Scientist: The target is a putative transcriptional regulator from Treponema, possibly just one domain of it.

Target sequence: MDEKNKPVINLEATAANIKDFRLRKGYSVRDLQKIFGFSSVEAIYGWEKGKYLPSIDNLIILASIYGVSVDDIIIKG

Starting nanobody, numbered sequentially along the chain: QVQLQESGGGLVQAGSSLRLACAATGSIDFILEMGWYRQAPGKQRGMVAIIMPGDITKYADSVKGRFTISRDNAKNTVYLQMNSLKPEDTATYYCHADVVRRIGGRPHPVNYWGQGTQVTVSS

The predicted pose of the binder on its target:
């Protein structure tokens, strides 16, 4: 395995990007809660505050909802 | 299944008004966007007006100030009020909806189109 090319996701920048895409579409955090069927808004706040990444499945859904690619959402470095 | 039922098209004189309606029915968990697109013969289908949650709207430049989109949240219905109609507004108007259907607990965004309603504006 080539360790020197290992990508590092920037959680803070990715979180800001997730929030920015939501605001461009005009969705509230509660709108996303309803879309995903979550019992609370805490997961979405966690994503947008950089506490943790969405799961890969939830990233795919976010990208579809926002009309972008997963690569558009994820910020590296 | 989701169905889009359009109504309100017709033949009118220039300067007149029409109101289109589109009701979405079926298995809908969340509406991401609803709106109207139009296609004249020999042209590509183009966005006319869309409405998203929070009543965020977007209009084509050619209709801004003349057309107004609105929504009845309780009925999953959008309306397009078309004022000061011009011959260039002549087209088939299609309702479009981007909705979420949860299948097995997973959200699936799906796009639906109506069959279209004809609007003809005579000079």
């Amino acid at each position: 395995m080539d360790e020197k090319n290992k990508p590092v996701i920037n959680l803070e920048a990715t979180a800001a990007n997730i929030k920015d895409f939501r605001l461009r579409k005009g969705y509230s955090v509660r709108d996303l809660q309803k879309i995903f069927g979550f019992s609370s808004v805490e997961a979405i706040y966690g994503w947008e505050k950089g506490k943790y990444l969405p799961s890969i499945d939830n990233l795919i859904i976010l990208a579809s909802i926002y009309g972008v690619s997963v690569d558009d959402i994820i910020i590296k470095g | 299944q989701v169905q889009l039922q359009e109504s309100g098209g017709g033949l009118v004189q220039a300067g007149s008004s029409l109101r289109l309606a589109c009701a979405a029915t079926g298995s809908i968990d969340f509406i991401l966007e609803m709106g109207w697109y139009r296609q004249a013969p020999g042209k590509q289908r183009g966005m006319v007006a869309i409405i998203m949650p929070g009543d965020i709207t977007k209009y084509a430049d050619s209709v801004k100030g003349r057309f107004t989109i609105s929504r009845d949240n309780a009925k999953n219905t959008v309306y397009l009020q078309m004022n000061s109609l011009k011959p260039e507004d002549t087209a088939t108007y299609y309702c479009h909806a981007d909705v979420v259907r949860r299948i097995g607990g997973r959200p699936h965004p799906v796009n639906y189109w109506g069959q279209g309603t004809q609007v003809t504006v005579s000079s």

Colleague: All structures and changes in binding here are computed predictions, not measurements.

Scientist: What does Glu33Asp do in the nanobody's CDR1?

Colleague: Predicted affinity decreases, so the starting design remains the running best. The replacement shortens an acidic side chain, but neither design has a reliable placement on the target, so contacts cannot explain the result.

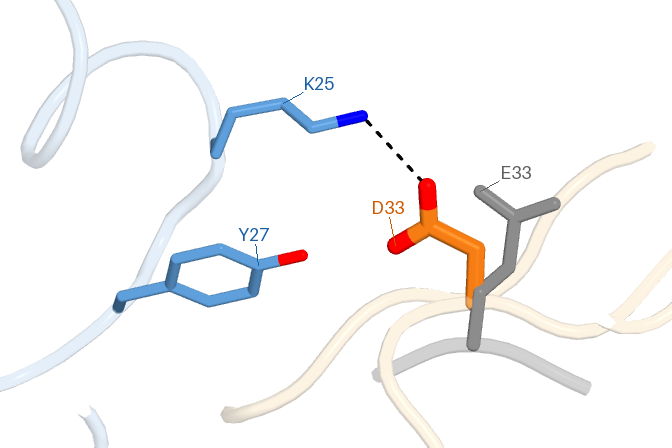
Glu33Asp with target Lys25 and Tyr27, showing the old side chain in gray, the new one in orange and target residues in blue. Throughout, dashed lines are the polar contacts of just the one model drawn; only those that persist from model to model count as bonds in the text.

Scientist: And Met52Arg, in CDR2?

Colleague: Predicted affinity rises sharply, and this mutant becomes the running best. The nanobody now has a credible placement, with Arg52 lying against target Lys25. Both are positively charged, so the gain presumably comes despite some repulsion, perhaps because their long side chains can touch along their hydrocarbon portions.

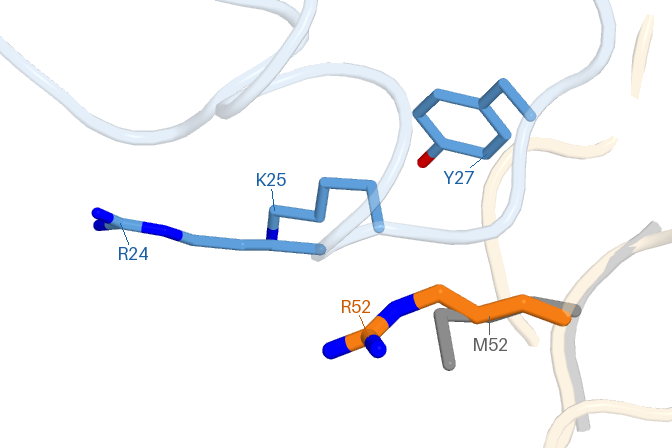
Met52Arg with target Arg24, Lys25 and Tyr27.

Scientist: What about adding Asp98Trp in CDR3?

Colleague: It is predicted to bind better and is carried forward. Asp98 has no consistent partner, whereas tryptophan rests on the target's helical Ser64 and Ile65. Binder Leu32 also gains contact with Ile65, and binder Arg106 a hydrogen bond to target Asn58. A broad ring probably covers this partly hydrophobic surface better than a small charged group.

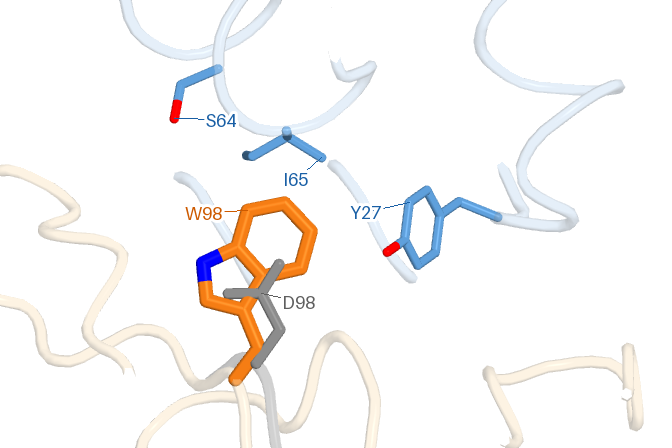
Asp98Trp with target Tyr27, Ser64 and Ile65.

Scientist: How does Lys58Asn/Arg102His/Pro109Leu fare, spanning CDR2 and CDR3?

Colleague: Predicted affinity increases, and all three replacements join the running best. Binder position 58 makes no lasting contact either way. Arg102 hydrogen-bonds to the target's Lys34 backbone and touches Gly37, while histidine bonds to the backbones of Lys34 and Ile35. Pro109 only grazes target Ser64 and Ile65, but leucine settles against Ile65. Binder Pro107 loses target Ile35. Since the replacements arrive together, none can take sole credit.

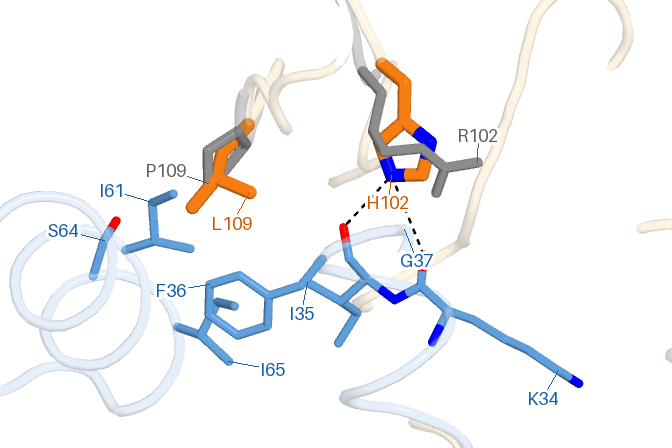
Arg102His and Pro109Leu with target Lys34, Ile35, Gly37, Ser64 and Ile65.

Scientist: Then what happens with Leu109Ile?

Colleague: Predicted affinity falls, so leucine stays. Its firm contact with target Ile65 gives way to glancing ones with Ile61, Ser64 and Ile65, and binder Arg52 no longer rests on target Lys25. Isoleucine branches closer to the backbone, which may spoil the fit despite its equal size.

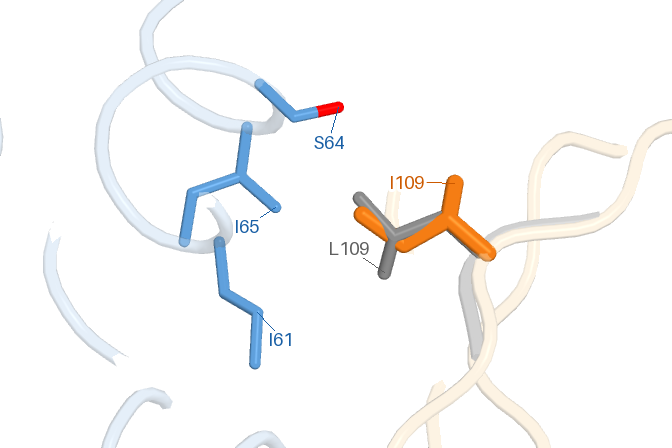
Leu109Ile with target Ile61, Ser64 and Ile65.

Scientist: And the same exchange in CDR1, Leu32Ile?

Colleague: This is expected to reduce affinity and is not kept. Leu32 nestles against target Tyr27, Ile35 and Ile65, and its backbone hydrogen-bonds to Tyr27. Isoleucine merely brushes Tyr27 and Ile65. Binder Arg52 gains a hydrogen bond to Tyr27 but loses both its side-chain contact with target Lys25 and the bond it has by now to that residue's backbone. Leucine's shape seems better suited to bridging these hydrophobic residues.

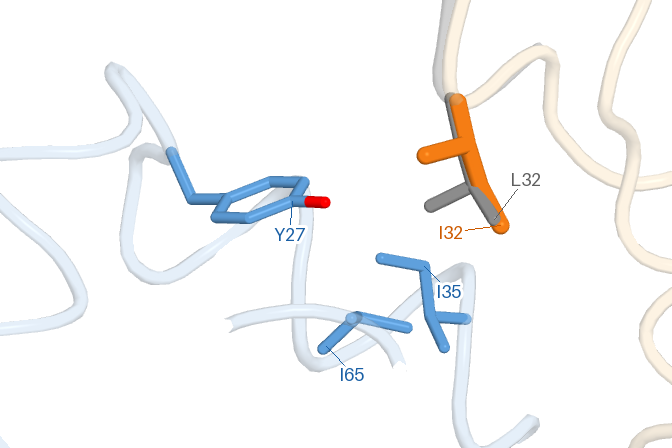
Leu32Ile with target Tyr27, Ile35 and Ile65.

Scientist: What comes of Phe30Lys/Val100Met/Leu109Ile?

Colleague: The mutant is predicted to bind far worse and is dropped. In the running best, Phe30 in CDR1 lies against target Tyr27, Asp31, Lys34 and Ile35, Val100 in CDR3 against Ile35, and Leu109 against Ile65. The mutant has no dependable placement at all. Leu109Ile is already unfavorable alone, but the other replacements' shares cannot be separated.

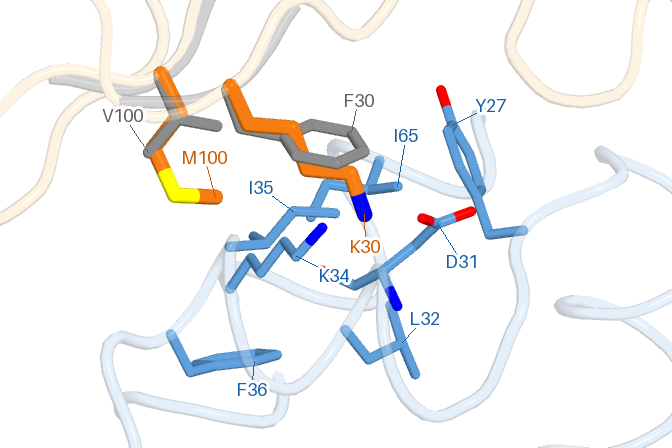
Phe30Lys and Val100Met, laid onto the earlier design's pose, with target Tyr27, Asp31, Lys34 and Ile35.

Scientist: What about Phe30Leu by itself?

Colleague: That is predicted to be very damaging, so phenylalanine remains. Leucine keeps target Ile35 but loses Tyr27, Asp31 and Lys34. Being hydrophobic is apparently not enough, and the flat ring may be needed to span this patch.

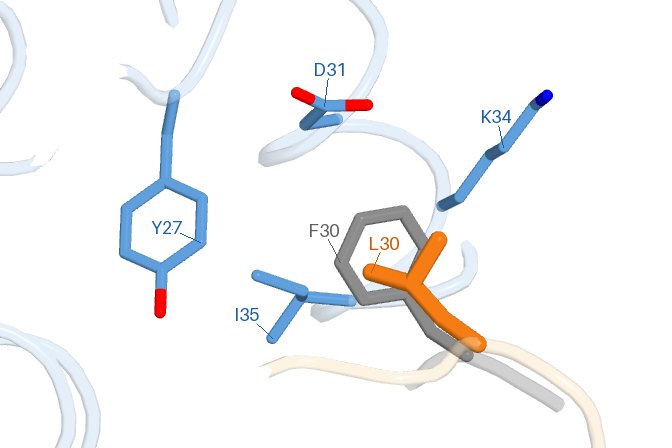
Phe30Leu with target Tyr27, Asp31, Lys34 and Ile35.

Scientist: How does Val100Pro turn out?

Colleague: Predicted affinity falls steeply, and the running best stands. Valine sits against target Ile35, whereas with proline the complex cannot be placed reliably. Proline restricts the backbone and removes its amide hydrogen, which might distort CDR3.

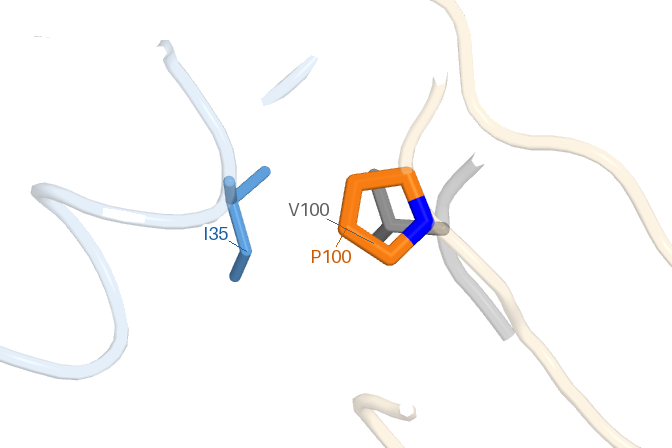
Val100Pro with target Ile35.

Scientist: And a larger side chain there, Val100Phe?

Colleague: Again predicted affinity decreases greatly, and valine stays. The contact with target Ile35 gives way to an uncertain placement, so any explanation is tentative. The site may have room for a compact side chain but not a ring.

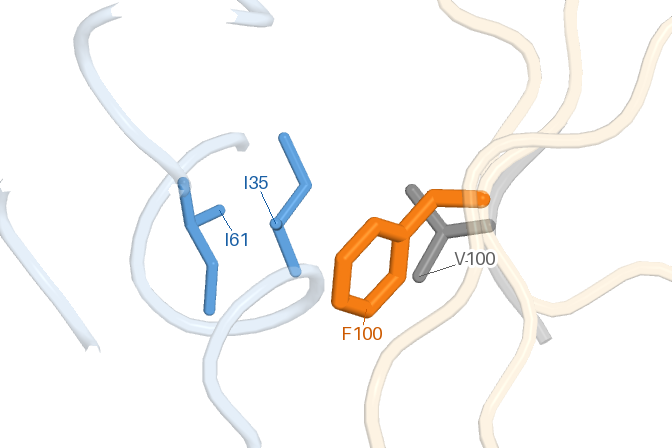
Val100Phe with target Ile35 and Ile61.

Scientist: What does Phe30Trp do?

Colleague: It is expected to reduce affinity greatly and is set aside. Tryptophan retains target Asp31, Lys34 and Ile35 but loses Tyr27. Binder Leu32 also loses its contact and hydrogen bond with Tyr27, and Arg52 its bond to the target's Lys25 backbone. A new salt bridge between binder Arg106 and target Asp57 does not compensate. The larger ring probably shifts the neighboring loops.

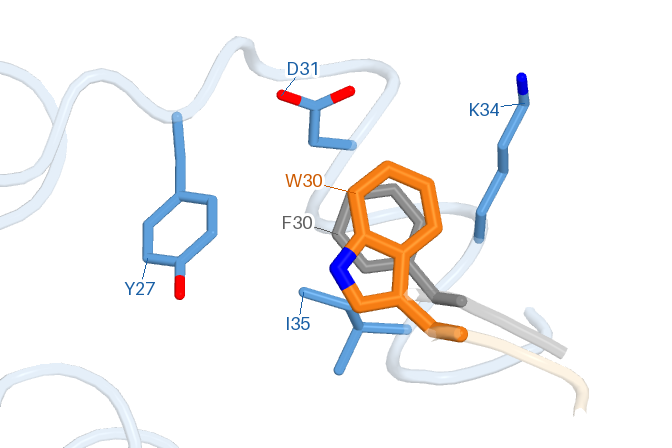
Phe30Trp with target Tyr27, Asp31, Lys34 and Ile35.

Scientist: How about Pro53Met in CDR2?

Colleague: The mutant is predicted to bind worse, so proline is retained. Both side chains lie against target Tyr27, but with methionine the backbone of binder Leu32 loses its hydrogen bond to that tyrosine. Proline's rigidity may help hold this arrangement together.

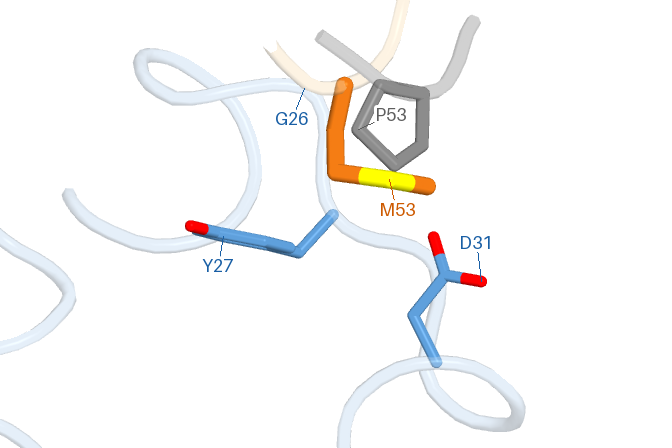
Pro53Met with target Gly26, Tyr27 and Asp31.

Scientist: What is the result of Phe30Tyr/Arg52Ala/His102Trp?

Colleague: Predicted affinity decreases sharply, and none is adopted. Tyr30 adds a hydrogen bond to target Asp31 but loses Tyr27, and the bond from binder Leu32 to Tyr27 disappears. Ala52 gives up arginine's interactions with target Lys25. Trp102 touches target Lys34 and Gly37 and keeps the bond to the Ile35 backbone, but not the one to Lys34. Any of these losses could contribute.

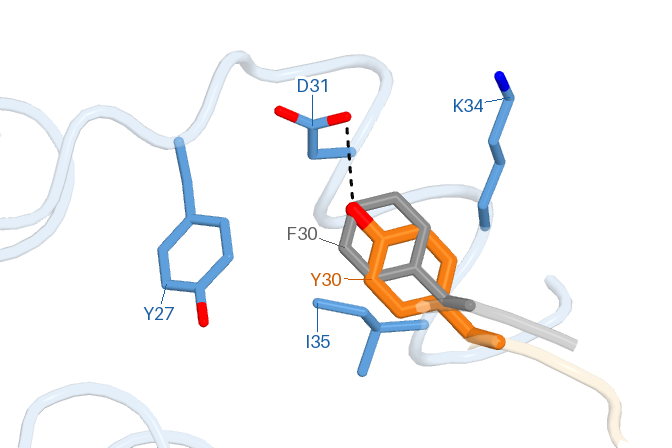
Phe30Tyr with target Tyr27, Asp31, Lys34 and Ile35.

Scientist: And Leu32Val/Val100Ile/Arg106His?

Colleague: The combination is predicted to be highly damaging, leaving the running best unchanged. Val32 still touches target Tyr27 and Ile65 but loses Ile35 and the hydrogen bond to Tyr27. Ile100 keeps Ile35, while His106 in CDR3 lacks arginine's bond to target Asn58. Binder Arg52 also loses packing against target Lys25, Trp98 against Ile65, and His102 its bond to Lys34. The interface seems to loosen broadly, with no single replacement clearly responsible.

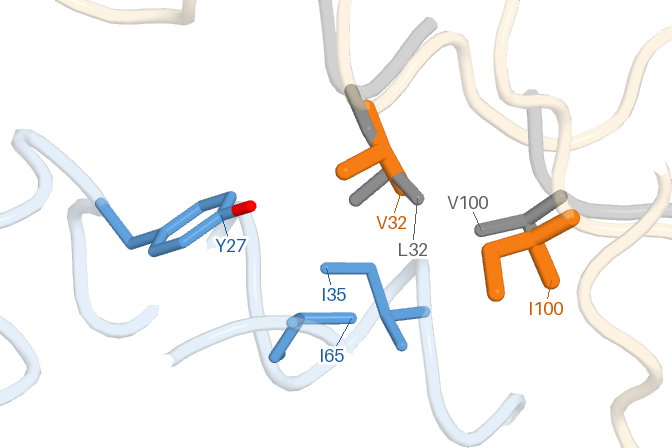
Leu32Val and Val100Ile with target Tyr27, Ile35 and Ile65.

Scientist: What happens with His102Ser?

Colleague: Predicted affinity falls, so histidine stays. It hydrogen-bonds to the backbone of target Lys34 and Ile35, near the end of a helix, while serine finds no stable partner. Serine can donate a hydrogen bond too, but is probably too short to reach.

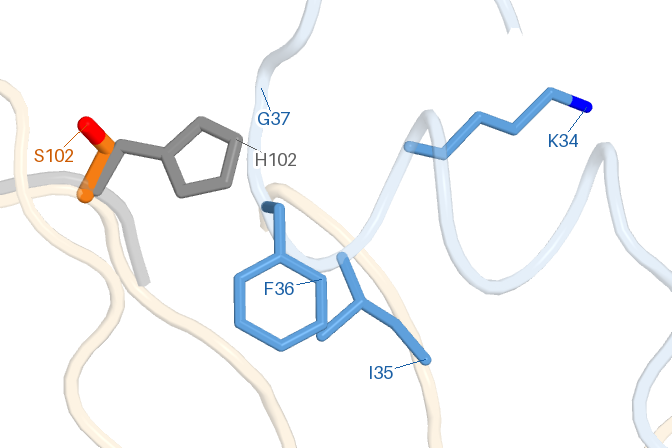
His102Ser with target Lys34, Ile35, Phe36 and Gly37.

Scientist: How does Leu109Phe compare?

Colleague: It is predicted to bind much worse and is discarded. The ring keeps target Ile65 and adds Ile35 and Ile61. However, binder Phe30 loses target Tyr27, Val100 loses Ile35, and Arg106 loses its bond to target Asn58. The extra bulk appears to gain local contact by displacing other parts of the nanobody.

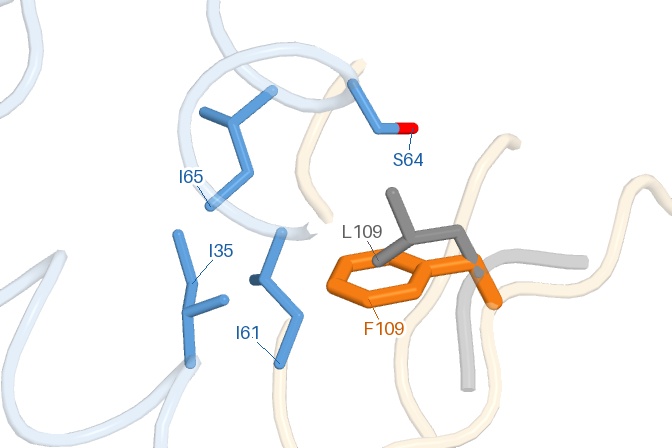
Leu109Phe with target Ile35, Ile61, Ser64 and Ile65.

Scientist: And Phe30Val?

Colleague: Predicted affinity drops a long way, so phenylalanine is kept. Valine touches target Lys34 and Ile35 but misses Tyr27 and Asp31, and binder Leu32 loses target Ile65. Smaller and larger replacements at position 30 alike lose Tyr27, suggesting that phenylalanine's particular shape matters.

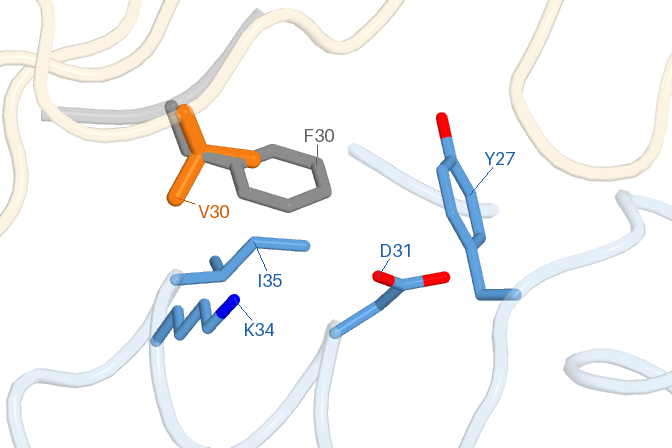
Phe30Val with target Tyr27, Asp31, Lys34 and Ile35.

Scientist: What about Ile56Glu in CDR2?

Colleague: It is expected to reduce affinity and is not carried forward. Isoleucine only skims target Lys25 and Gly26, and glutamate does the same while also brushing Arg24. No salt bridge appears despite the nearby positive charges, and these faint contacts do not explain the decline.

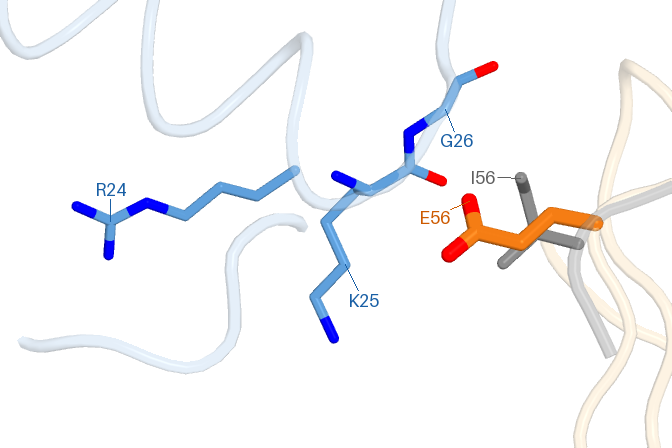
Ile56Glu with target Arg24, Lys25 and Gly26.

Scientist: Which design is best overall?

Colleague: The one carrying Met52Arg/Lys58Asn/Asp98Trp/Arg102His/Pro109Leu. It is predicted to bind far better than the starting nanobody, with a confidently modelled interface.

Final sequence: QVQLQESGGGLVQAGSSLRLACAATGSIDFILEMGWYRQAPGKQRGMVAIIRPGDITNYADSVKGRFTISRDNAKNTVYLQMNSLKPEDTATYYCHAWVVRHIGGRPHLVNYWGQGTQVTVSS

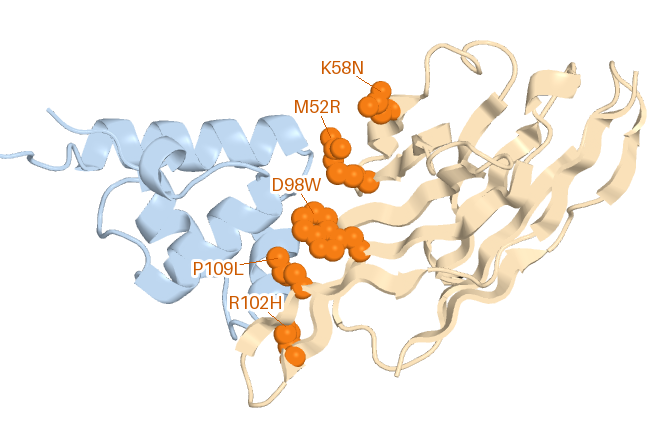
The whole final complex, with the target in pale blue, the binder in pale orange and side chains that differ from the start as orange spheres.

Scientist: So what does this target want from a binder?

Colleague: The predictions favor closely fitted hydrophobic side chains over target Tyr27, Ile35 and Ile65. On the binder, that means phenylalanine at 30, leucine at 32 and 109, rigid proline at 53, compact valine at 100 and broad tryptophan at 98, with Pro107 resting on target Phe36 and Ile61. Around these, they favor polar side chains with enough reach: binder Arg52 for target Lys25 and its backbone, His102 for the Lys34 and Ile35 backbone, and Arg106 for target Asn58, though Arg106 is never varied alone.

They disfavor resizing the binder's ring at 30, branching near the backbone at 32 or 109, aromatic bulk at 100 or 109, proline at 100 and a short side chain at 102. Above all, they argue against gaining a local contact at the cost of those around target Tyr27 and Ile35.